The target is a DUF4440 domain-containing protein from Actinomycetes.

Target sequence: MGDRGGAAAAGAPRARLAQARRELLDPEFTEVGRSGRRWNRETMLAELPAMDGPDTTGPQRRRVRVTDMVGRLLAPDLVHLTYATEVNGARALRSSLWRRNADGAWRLYYHQGTPAP

Starting binder sequence: SEVEELLKELEKLVDEIKDESIRKSFKKEVKQLRKNYEKATTEEEKEKQKIRIKPAFLIIFFVAAAKNKNPDSAFGGRLPKAVRYLMALSFI

Computed backbone of the complex, before any changes:
């Protein structure tokens, strides 16, 4: 009988990504994805548990290439990040707003992706 | 450790910010991040603090780099895996 009380050790990186999303998505988080689909914190946490984990390796790993990232401090507690991504040849332009909450943590408040040529 | 390396890089990066008001604000924030991490006593709380350091690093790095440097060359061989981890949160 192995350790029956813990999450399996093999699940630790996936559990860490899920914890990161819970900790870093703003309570009022919303997104319009590159497909035009709208998301909020609840639907993001429920429907995106492991799609984009950085711990994924091997032939089925999703590779994300990030270019042209620029950050602009719009207010002491508000940053606008813009960048481009490419995943399997599909390019998108991205806009994210991160804000610092009252507890001092920076959280993702808004994200939008737009398909690009 | 990975956290100590991130905190040290953040401290160095903040000292390079030329705008005094921004530099002082981020310096205060980085000091608080280190204090919160060092104060954590359980593994669960330590992991929570590690998670919070990563977006602060991303934000400060790209605010500082956008003002003074080519972001692509700053990425080259020095940017930690933490940046790619946070990209997975934001490209949906």

Every structure and every effect on binding described here is a computational prediction, not a measurement.

Step 1 makes the binder mutations I51K and S90I. I51 rests against target Q19, A20, E23 and L24, and the backbone of S90 hydrogen-bonds to target H111. What the pair is predicted to do to binding is leave it about as is, so the starting binder remains the working design. K51 only grazes the target, while I90 trades the hydrogen bond for contact with target W98 and L108. Gains and losses may cancel.

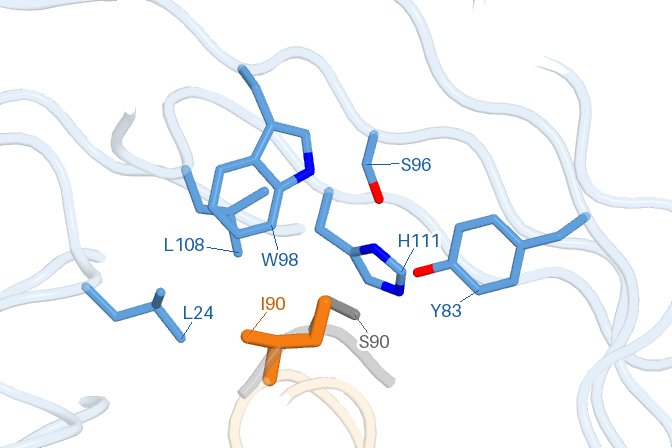
S90I near target W98, L108 and H111, with the old side chain gray, the new one orange and target residues blue. Only one of the repeated predictions is pictured each time, with dashes for its possible hydrogen bonds; the text goes by what most predictions agree on, which may be fewer bonds.

Step 2 pairs A56G with I92A. A56 brushes target W106, and I92 lies against target W39, M44 and L48, its backbone bonded to R94. The pair is predicted to be strongly unfavorable for binding and is dropped. G56 has no steady partner, and A92 keeps only W39. Lost hydrophobic contact could be responsible, as could a flexible glycine inside a helix.

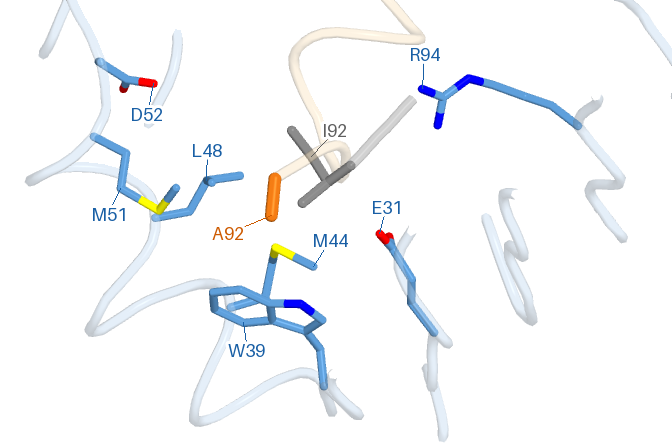
I92A beside target W39, M44 and L48.

Step 3 tries P71L and L89G. P71 has no steady contact, whereas L89 nestles against target A20, R21 and L24. Relative to the working design, the modelled association weakens, and neither mutation is kept. The binder shifts, L71 brushes target V66, and G89 sits loosely near target E31, R94 and H111. Removing the leucine probably costs a hydrophobic anchor.

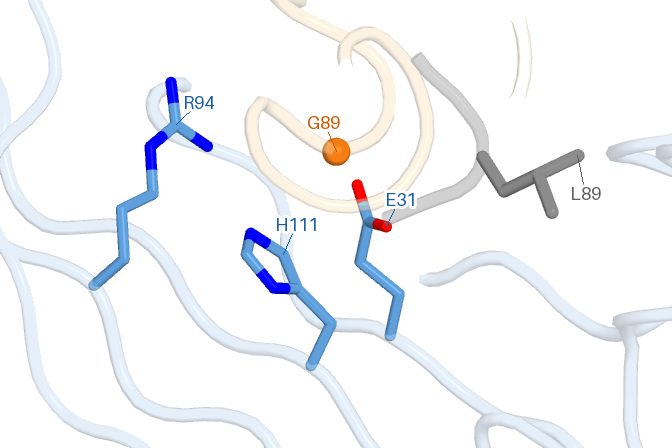
L89G near target E31, R94 and H111, with the old binder laid onto the new pose.

Step 4 combines I51K with D72N. I51 again starts on target Q19, A20, E23 and L24, and D72 has no regular partner. The model says the interface stays about as strong, and the working design stands. K51 holds only E23, and N72 remains uninvolved. Position 51 seems not to need all the isoleucine's contacts.

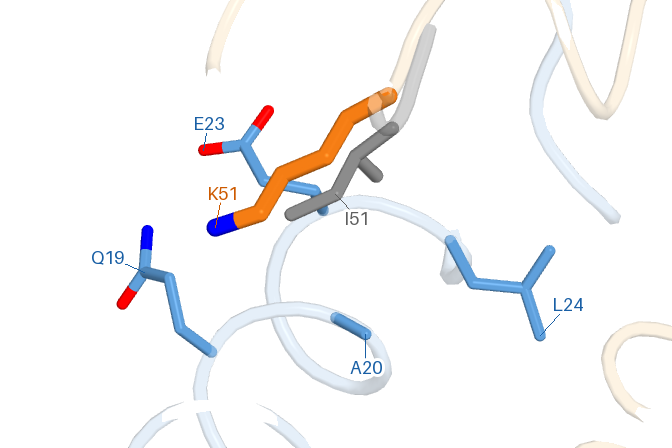
I51K beside target Q19, A20, E23 and L24.

Step 5 introduces R52N and V63A. R52 forms salt bridges with target E23 and D103, and V63 touches target L73 and V79. The computed effect on binding is unfavorable, so both are discarded. N52 loses the salt bridges, and A63 only skims L73. Either lost charge pairing or reduced hydrophobic contact could explain the decline.

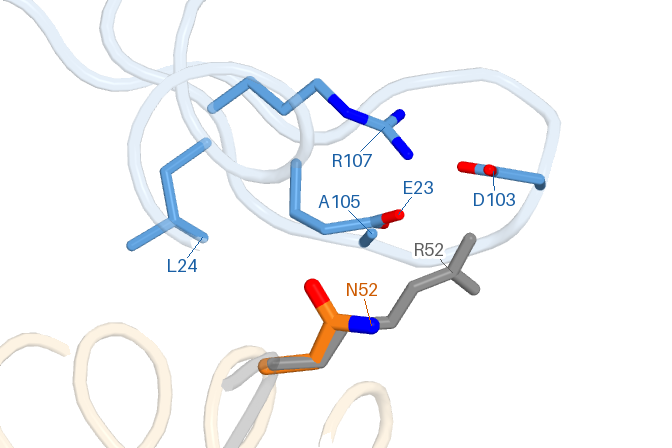
R52N among target E23, D103, A105 and R107.

Step 6 tests F75T and Y85R. F75 makes no lasting contact, and Y85 leans on target A20. These mutations are expected to leave binding much as it is, and they are not adopted. T75 grazes target V66 and M69, while R85 loses contact. The tyrosine appears dispensable here.

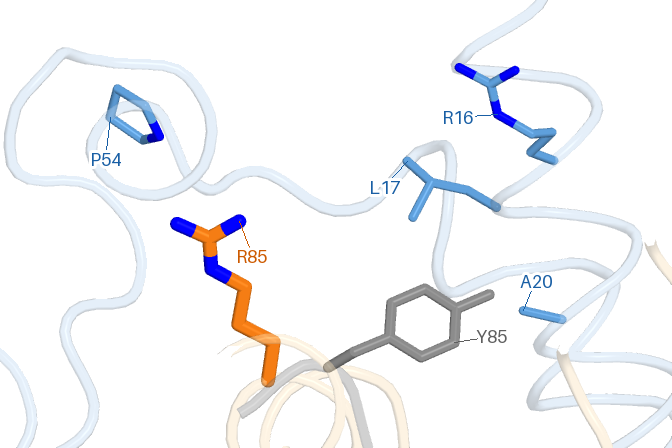
Y85R near target R16, L17 and A20.

Step 7 makes M87W and I92K. M87 sits on target V66 and Y83, and I92 on target W39, M44 and L48. The pair is roughly neutral for predicted binding and is set aside. W87 moves to target V64 and V87. K92 touches target L48 and M51 and makes a backbone hydrogen bond with R34. Both seem to compensate by finding other partners.

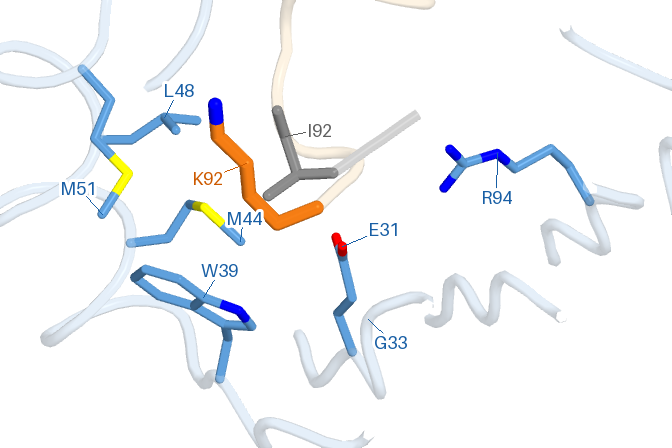
I92K near target W39, L48 and M51.

Step 8 brings in P55M and A56W. P55 contacts target L24 and W98, and A56 lightly meets target W106. Compared with the working design, the predicted association is far weaker, and the pair is rejected. M55 keeps the proline's partners. W56 presses on target R100 and W106, while binder E29 loses its hydrogen bond and packing with W106. The bulky ring may crowd out E29, although replacing proline could also reshape the helix.

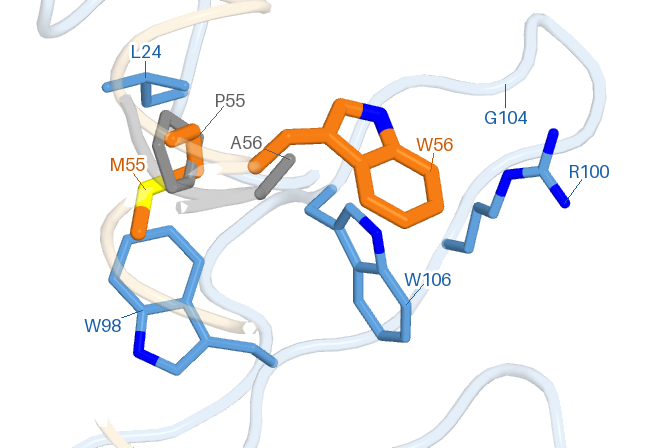
P55M and A56W against target L24, W98, R100 and W106.

Step 9 joins I51L to F62S. I51 covers target Q19, A20, E23 and L24, and F62 lies on target M69. The model says the interface strengthens, and this variant becomes the working design. L51 gives up L24. S62 keeps M69 and forms a backbone-to-backbone hydrogen bond with target G71 as the binder shifts. A smaller side chain may let the helix settle closer to that strand, though the same bond appeared in step 1 without a gain.

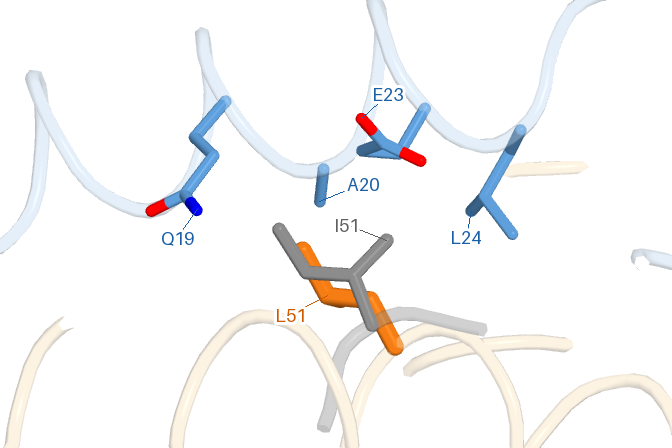
I51L beside target Q19, A20, E23 and L24.

Step 10 applies F26Y and V63A. F26 touches target L73, and V63 now meets target G71 and V79. The predicted effect on binding is unfavorable, so neither carries forward. In a shifted pose, Y26 moves to target W106 and A63 scarcely reaches G71. V63A has now appeared in two weaker variants, which suggests that valine's bulk matters without isolating it.

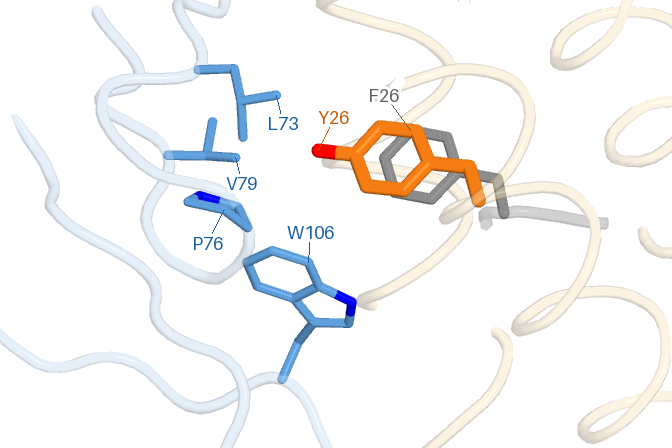
F26Y near target L73, V79 and W106.

Step 11 makes S62G and M87K. S62 touches target M69 and bonds to G71, while M87 rests on target V66 and Y83. What they do to computed binding is leave it essentially unchanged, and the working design stays. The binder shifts, G62 retains the backbone bond, and K87 reaches target R63 and V64. The serine hydroxyl thus seems unnecessary, and position 87 again looks tolerant.

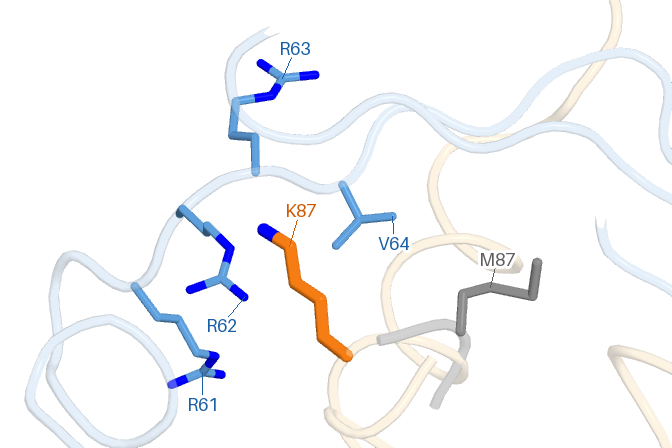
M87K near target R63 and V64, with the old binder laid onto the new pose.

Step 12 pairs I59L with S62D. I59 fits among target V79, W98 and W106, and S62 lies by target M69 and G71. The combination is highly unfavorable for predicted binding and is abandoned. L59 keeps the same partners, but the pose moves, and D62 contacts target V70 and G71 without the backbone bond. A carboxylate is probably costly to bury against this uncharged stretch, though leucine's different shape may contribute.

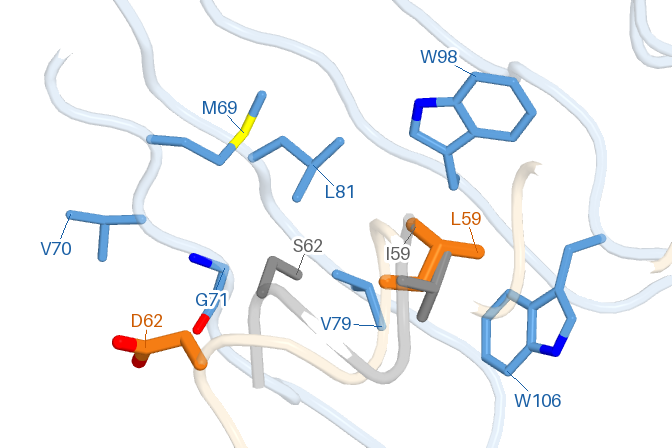
S62D and I59L facing target M69, G71, V79, W98 and W106.

Step 13 tries L6I and L51I. L6 has no steady contact, and L51 touches target Q19, A20 and E23. Relative to the working design, the modelled association hardly changes, so both leucines stay. I6 remains uninvolved, and I51 regains target L24 in a shifted pose. Since reversing I51L costs little, F62S is the likelier source of the gain in step 9.

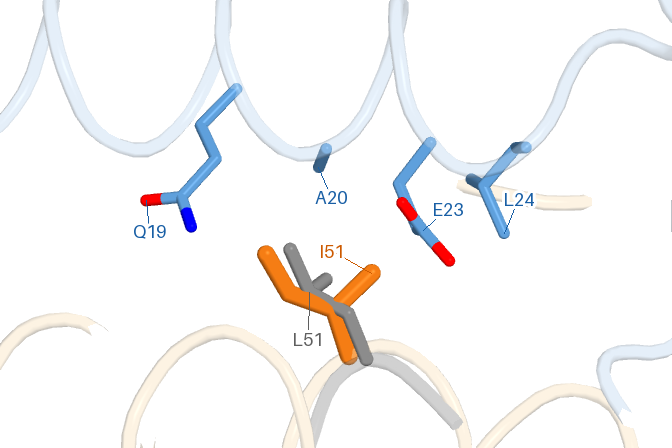
L51I beside target Q19, A20, E23 and L24.

Step 14 introduces A88M and I92N. A88 touches target V64, and I92 by now only grazes target E31. The model says the interface grows stronger, and both mutations enter the working design. The binder shifts, and M88 adds contact with target L17 and a backbone hydrogen bond to R21. N92 lightly meets target E31, G33, R34, W39 and R94. Methionine's reach and a polar residue in largely polar surroundings could each help.

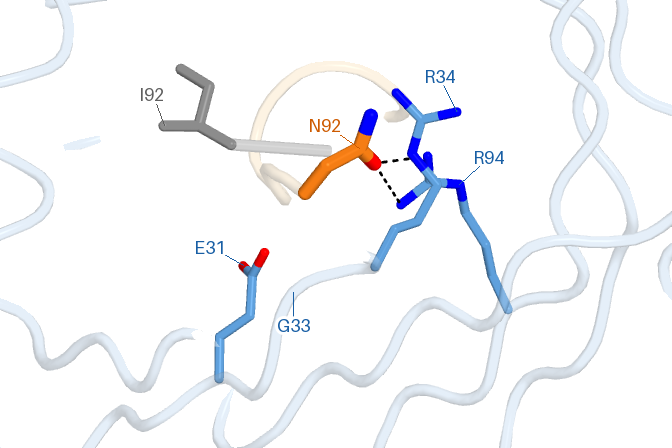
I92N near target E31, G33, R34 and R94, with the old binder laid onto the new pose.

Step 15 tests F26L and A56I. F26 rests on target L73, and A56 just reaches target W106. Their computed effect on binding is unfavorable, and they are left out. L26 keeps L73, and I56 leans on W106, while binder I59 loses target W98. As in step 8, extra bulk at 56 may disturb its neighbors.

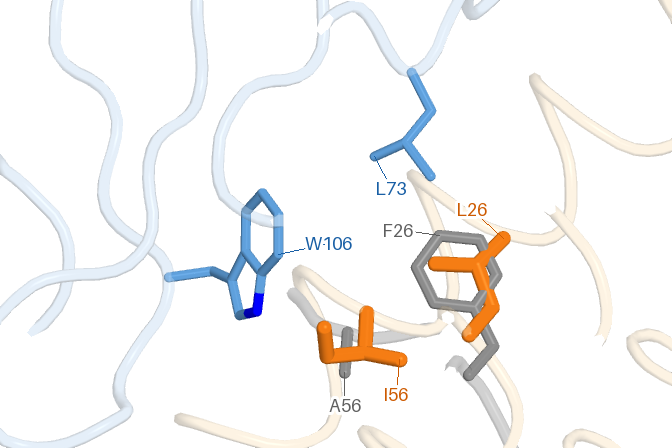
F26L and A56I beside target L73 and W106.

Step 16 combines R52Y and K81W. R52 touches target A105 and holds target D103 through a salt bridge and a hydrogen bond to its backbone. K81 has no regular partner. The pair is predicted to weaken binding and is not retained. Y52 hydrogen-bonds to target E23 and R107 but releases D103, and W81 finds no steady contact. Neutral hydrogen bonds apparently fail to replace the charge pair, consistent with step 5.

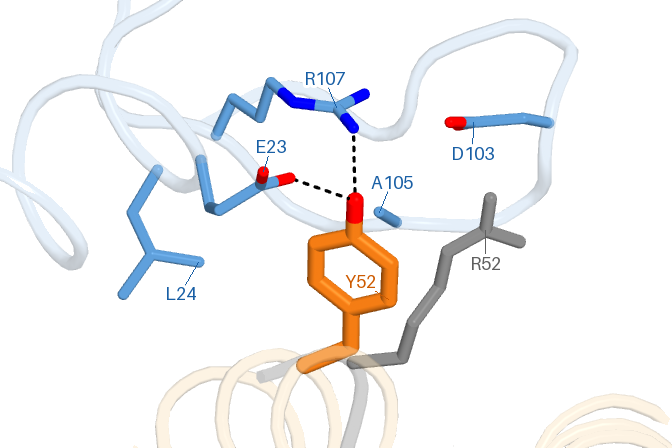
R52Y among target E23, D103, A105 and R107.

Step 17 makes L58E and I59V. L58 lies against target M69 and W98, and I59 against target V79, W98 and W106. The pair is severely unfavorable for modelled binding and is discarded. E58 only brushes M69, while V59 keeps the isoleucine's partners. A charge on this hydrophobic patch is the likely problem, although both substitutions tried at 59 accompany large declines.

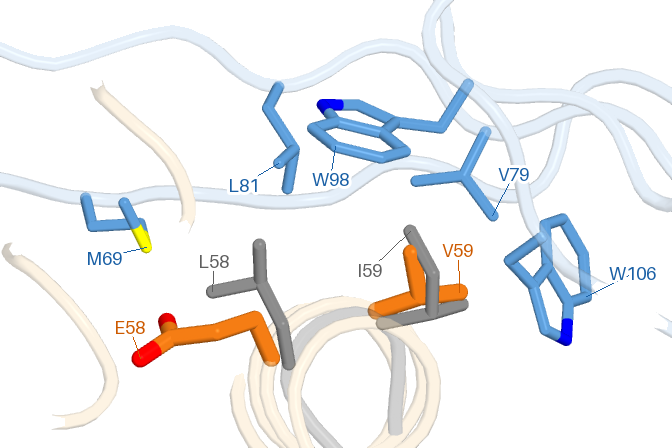
I59V and L58E facing target M69, V79, W98 and W106.

The best design overall comes from step 14 and carries I51L, F62S, A88M and I92N. It is predicted to bind better than the start, with a confidently modelled interface.

Final binder sequence: SEVEELLKELEKLVDEIKDESIRKSFKKEVKQLRKNYEKATTEEEKEKQKLRIKPAFLIIFSVAAAKNKNPDSAFGGRLPKAVRYLMMLSFN

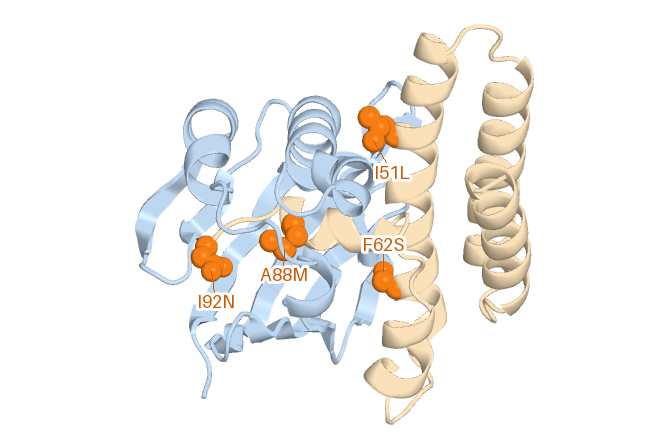
The whole final complex, with the target pale blue, the binder pale orange and side chains that differ from the start as orange spheres.

Because the mutations came in pairs, preferences at single positions remain inferences. The predictions favor a hydrophobic core of binder L58, I59 and V63 over target M69, V79, W98 and W106, flanked by F26 on target L73 and L89 on target A20, L24 and W98. They favor a small, uncharged residue at 62 beside target G71, arginine at 52 for target D103, and room for binder E29 to reach target R100 and W106. Methionine at 88, reaching target L17, does well together with asparagine at 92, while positions 51 and 87 accept varied side chains. They disfavor acidic residues at 58 or 62, trimming 63 or 89, and replacing alanine at 56 with either glycine or a bulky side chain.